The starting design was a nanobody set against a helix-rich face and neighbouring strand of a stress-response A/B barrel domain-containing protein from Rhodococcus.

Target: MLIHVVTFTFKPSISTSEIDEFQEDFKFFVDQIPYARNVRHGIDLGTRPNNASYALLAHFQDEADFQQYLDHPLHKELIQSTIVPKCESWLGTQFLTAE

Starting nanobody: EVQLVESGGGVVQPGGSLRLSCAASGFTLRIPELYWYRQAAGIERELIASISSDGSTDYVDSVKGRFTISRDNSENTMYLQMNSLRAEDTGLYYCARIAYDVYGDGNNRGAPYLYWGQGTLVTVSS

All structures and binding effects described here were computed, and none was measured. Numbering is sequential along each chain and follows no antibody scheme.

In CDR1, L29 nestled among target D25, F28, L74, E77 and L78, while R30 formed salt bridges with target E21, E24 and D25. CDR2 reached target E21 through S53, and CDR3 ran along target I79, Q80, S81 and V84 to W90. Each trial was compared with the reference, the best design so far.

Trial 1 made the change A99M in CDR3, where alanine grazed target Q80. It was predicted to diminish binding. No reliable pose emerged, so the cause was unclear.

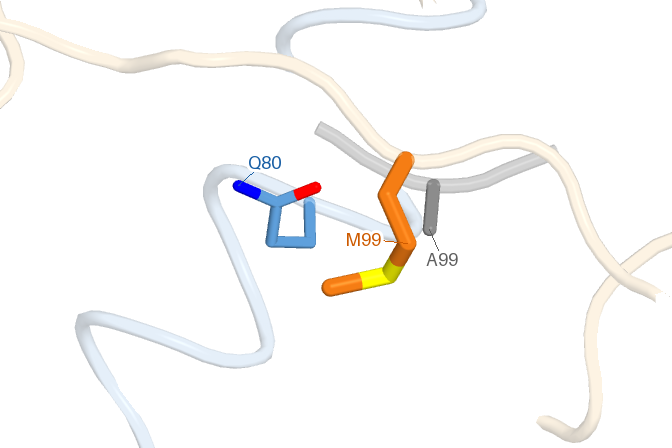
A99M beside target Q80, with the old side chain gray, the new one orange and target residues blue. Here and below, any dashes link polar atoms that lie close in one sampled model; the text follows the consensus of the predictions, so the two can differ.

Trial 2 tested N108S, at a CDR3 position with no lasting target contact. It was expected to hurt. The variant could not be placed confidently; the asparagine may have supported the loop's shape.

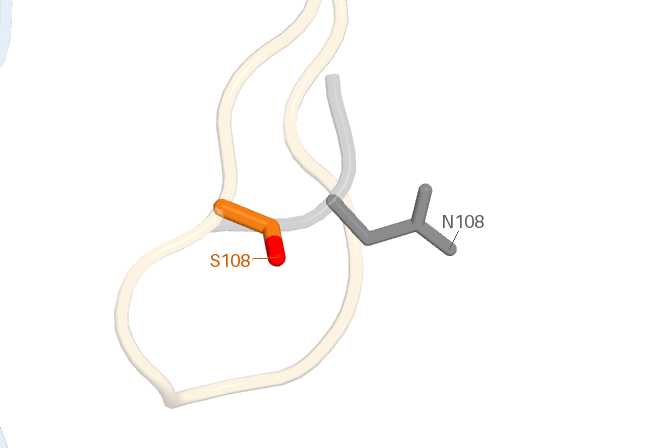
N108S laid onto the earlier pose, with no target residue near enough to draw.

Trial 3 combined G106N+N107I in CDR3. G106 brushed target I79 and W90, while N107 lay against W90 and hydrogen-bonded to its backbone. The pair was predicted to diminish binding, and its pose was uncertain. Losing either glycine's flexibility or the amide at 107 could have been responsible.

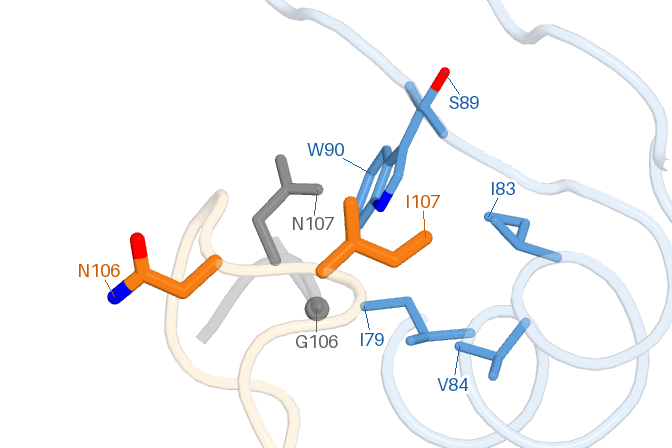
G106N+N107I with target I79, I83, V84, S89 and W90.

Trial 4, R30N, replaced the arginine paired with target E21, E24 and D25. This was expected to hurt. No dependable pose resulted, but a short, neutral amide probably could not satisfy that acidic cluster.

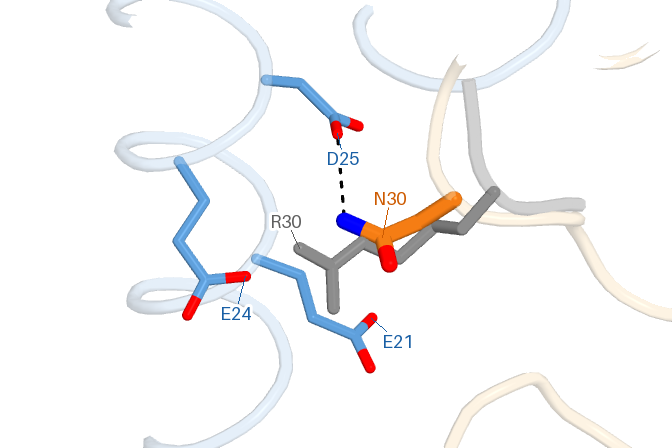
R30N with target E21, E24 and D25.

Trial 5 introduced G104T where CDR3 skimmed target H75 and I79. It was predicted to diminish binding and left the placement unresolved. A branched side chain may have restricted a turn that glycine allowed.

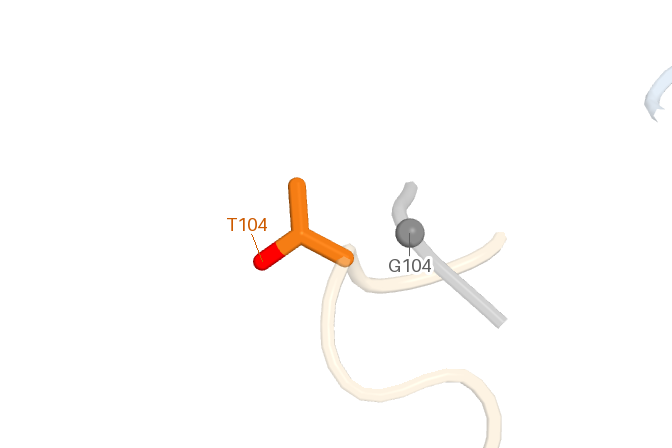
G104T, with no target residue near enough to draw.

Trial 6 made F27L in CDR1, where phenylalanine only just reached target E77. The change was predicted to boost binding and entered the reference. L27 settled against target F28, Q32 and L74, suggesting that leucine fitted this largely hydrophobic patch more readily. Binder R97 gained a salt bridge to target E77 and binder Y100 leaned on target Q80, although binder T28 lost its contacts.

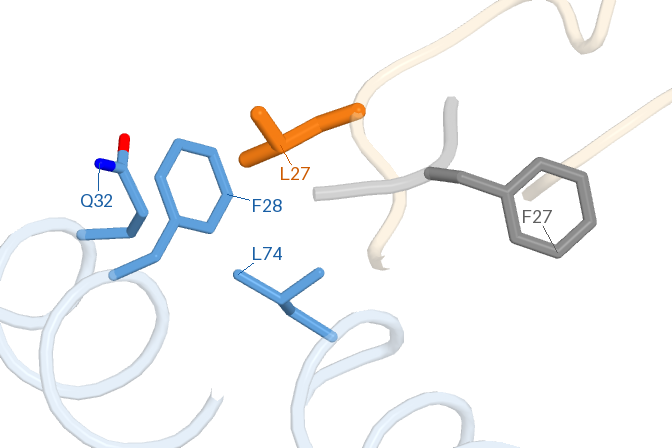
F27L with target F28, Q32 and L74, the old binder laid onto the new pose.

Trial 7 paired I31T+N107R. In CDR1, I31 lightly touched target E77 and S81, while N107 bonded to the backbone of target W90. The combination was expected to hurt badly, and no trustworthy pose emerged. Threonine may have loosened CDR1, or arginine may have fitted poorly beside the strand.

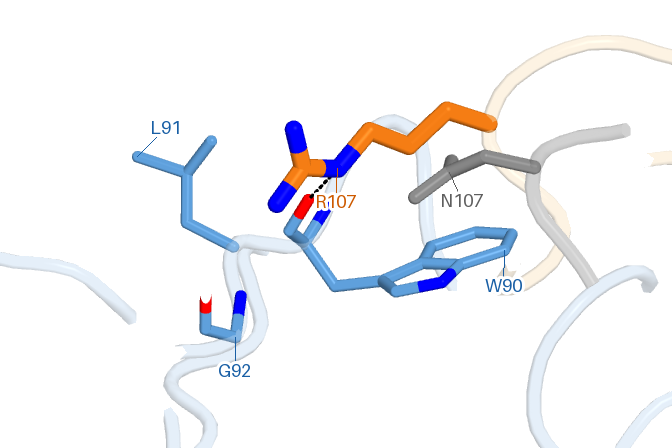
N107R with target W90, L91 and G92.

Trial 8 tested L27I+D54I. L27 rested on target F28, Q32 and L74, and D54 in CDR2 grazed target E21. Together the changes were predicted to diminish binding. I27 met target L74 and E77, while I54 only brushed target S17 and E21. Isoleucine's earlier branching may have suited the patch less, though neither change was isolated.

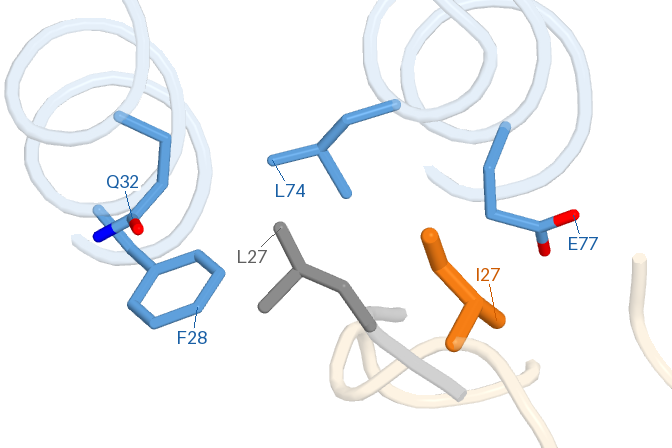
L27I with target F28, Q32, L74 and E77.

Trial 9, R30Y, exchanged the arginine facing target E21, E24 and D25 for an aromatic ring. It was predicted to diminish binding sharply, with no clear pose. As with asparagine, loss of positive charge was the likely cause.

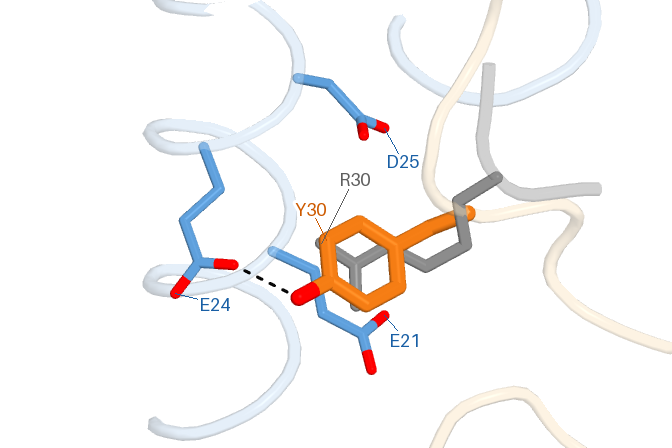
R30Y with target E21, E24 and D25.

Trial 10 made R97N in CDR3, where arginine formed a salt bridge to target E77 and a hydrogen bond to target S81. This was expected to hurt greatly. The variant's placement was uncertain, but asparagine presumably lacked the charge and reach to keep both.

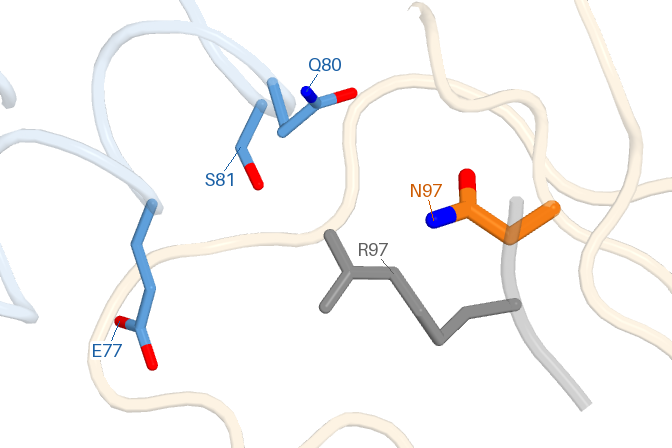
R97N with target E77, Q80 and S81.

Trial 11 combined I31L+S53Y. I31 skimmed target E77 and S81, and S53 hydrogen-bonded to target E21. The pair was predicted to diminish binding severely and gave no reliable pose. Losing the serine's bond was one plausible cause, though this trial could not separate the changes.

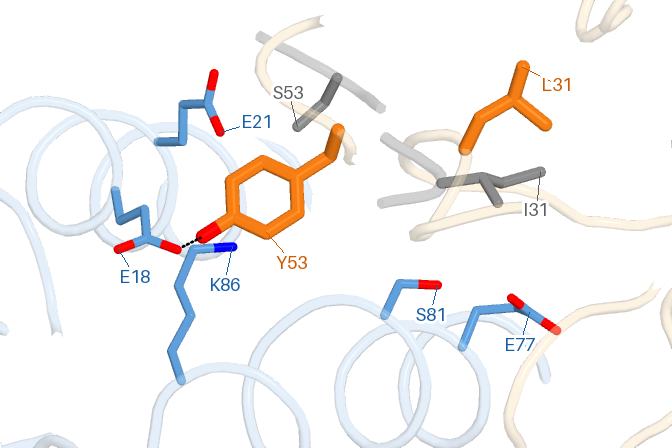
I31L+S53Y with target E18, E21, E77, S81 and K86.

Trial 12 joined A99M+V102I in CDR3, where A99 grazed target Q80 and V102 rested on target I79. The pair was expected to help, and both were carried forward. M99 packed against target Q80 as binder Y100 gave up that packing, I102 stayed on target I79, and binder P32 gained contact with target P85. Fuller coverage of the helix may explain the gain. Since A99M alone had fared worse in the starting design, its effect probably depended on the surrounding sequence.

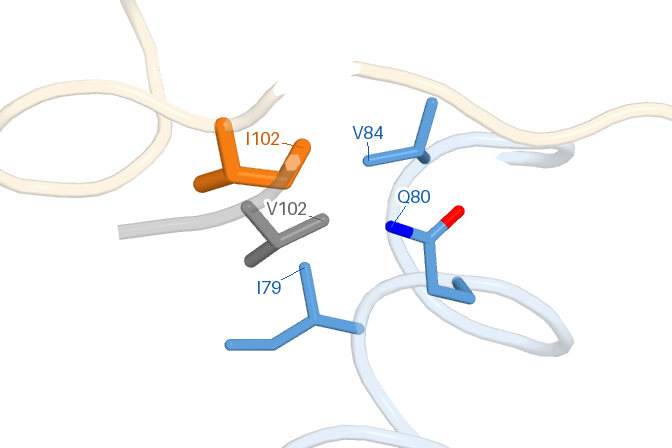
V102I with target I79, Q80 and V84, the old binder laid onto the new pose.

Trial 13 tested L27F+G106S. L27 now lay against target L74, and G106 brushed target W90. The changes were expected to hurt considerably, and the pose was unresolved. This agreed with the earlier preference for leucine at 27, although losing glycine could also have contributed.

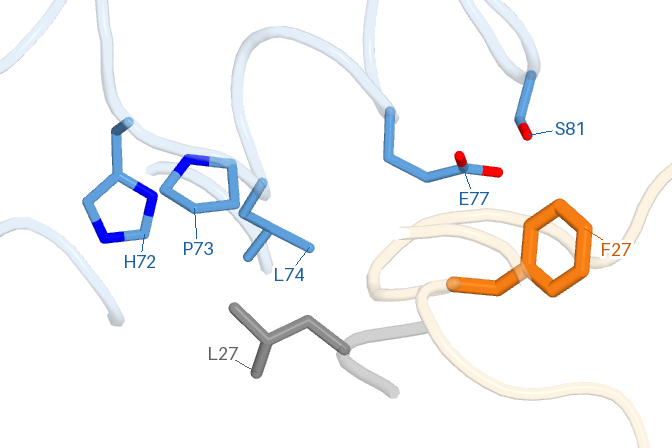
L27F laid onto the earlier pose, with target H72, P73, L74, E77 and S81.

Trial 14 made R109Y in CDR3, where arginine leaned on target V84. Predicted binding was essentially unchanged, so the reference kept R109. Tyrosine covered target V84 and W90, but binder D105 lost its backbone hydrogen bond to W90, perhaps cancelling the benefit.

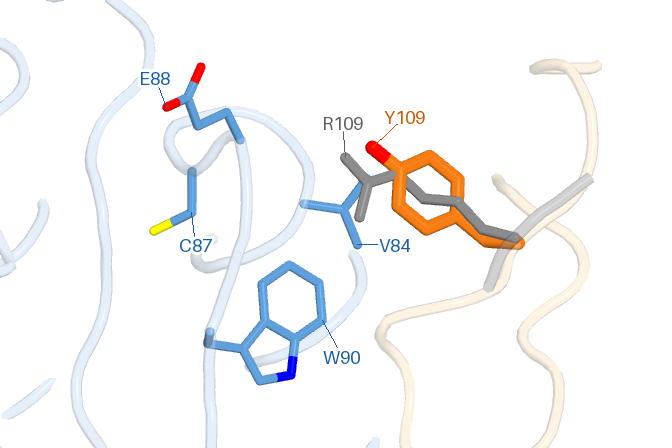
R109Y with target V84, C87, E88 and W90.

Trial 15, Y100L, altered a CDR3 residue that touched target V84 and bonded through its backbone to target Q80. It was predicted to diminish binding. Leucine kept both interactions and added packing on Q80, with further gains at binder T28 and I102. However, binder P32 left target P85 and binder N107 lost its bond to target W90, so the cost may have come from shifts elsewhere in the interface.

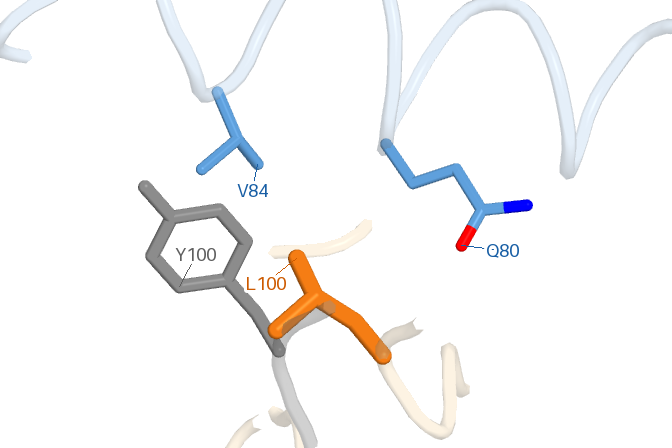
Y100L with target Q80 and V84.

Trial 16 tested S53Y alone, replacing the serine bonded to target E21. It was expected to hurt substantially. Tyrosine scarcely reached E21, and binder R30 lost its salt bridge to that residue too, suggesting that the bulky ring disturbed the pairing next door.

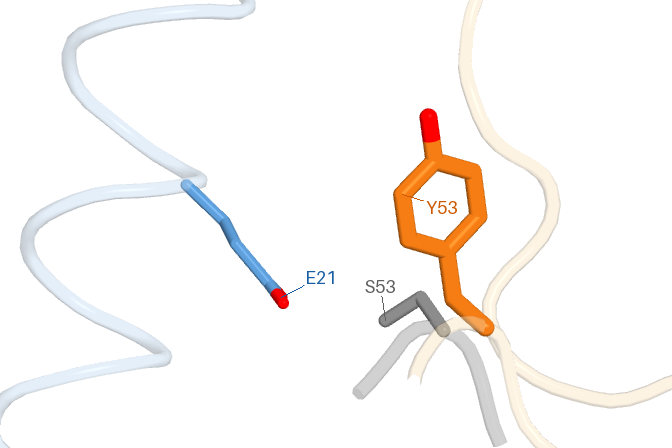
S53Y with target E21.

Trial 17 introduced S52K in CDR2, where serine had no persistent target contact. It was predicted to boost binding and joined the reference. Lysine made no stable contact either, so contacts did not explain the gain; longer-range attraction to the acidic target was one possibility.

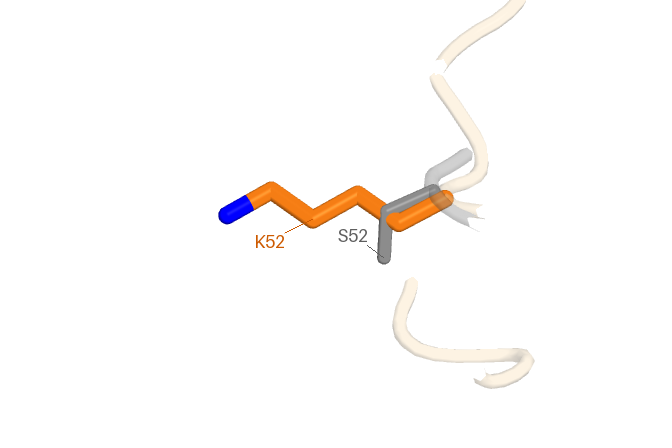
S52K, with no target residue near enough to draw.

Trial 18, I102V, shortened the side chain resting on target I79. It was expected to make little difference, and the reference retained I102. Valine held the same contact, which hinted that M99 had mattered more in trial 12.

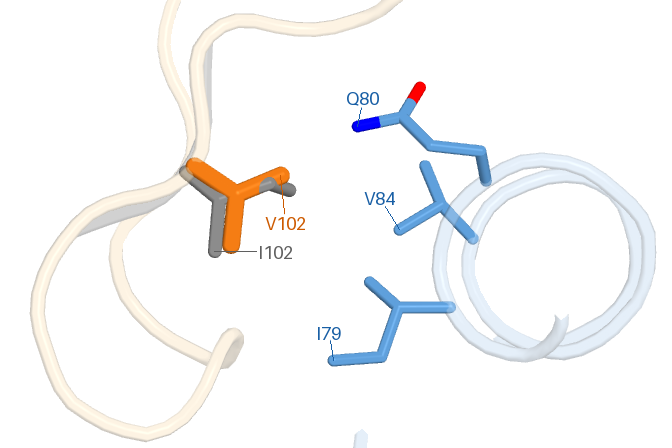
I102V with target I79, Q80 and V84.

The best design overall came from trial 17 and carried F27L+S52K+A99M+V102I. Together these changes were predicted to boost binding greatly over the start, with an interface modelled at moderate confidence.

Final nanobody: EVQLVESGGGVVQPGGSLRLSCAASGLTLRIPELYWYRQAAGIERELIASIKSDGSTDYVDSVKGRFTISRDNSENTMYLQMNSLRAEDTGLYYCARIMYDIYGDGNNRGAPYLYWGQGTLVTVSS

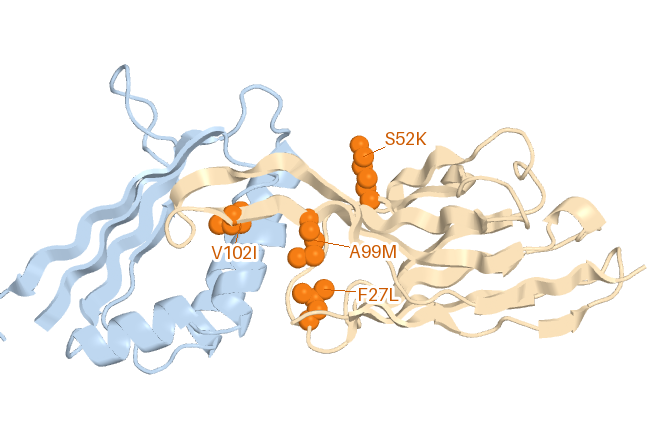
The final complex, with the target pale blue, the binder pale orange and side chains that differ from the start as orange spheres.

For this target, the predictions favored positive charge against the acidic helices: binder R30 for target E21, E24 and D25, and binder R97 for target E77. They also favored small, polar S53 beside target E21, and lysine at binder position 52 despite its lack of steady contact. Hydrophobic packing came from binder L29 among target F28, L74 and L78, with leucine preferred at nearby binder position 27, although that residue was not a steady contact in the final model.

Along CDR3, the preferred arrangement placed M99 on target Q80, Y100 on target V84, and isoleucine or valine at 102 on target I79. In the final model, binder G106 bonded through its backbone to target W90, and binder R109 lay on target V84 and W90, at a position where tyrosine was tolerated. The predictions argued against replacing binder R30 or R97, or putting tyrosine at 53 or leucine at 100. They also favored leaving binder G104 and G106 through N108 alone, though positions 106 and 107 were only changed alongside another residue.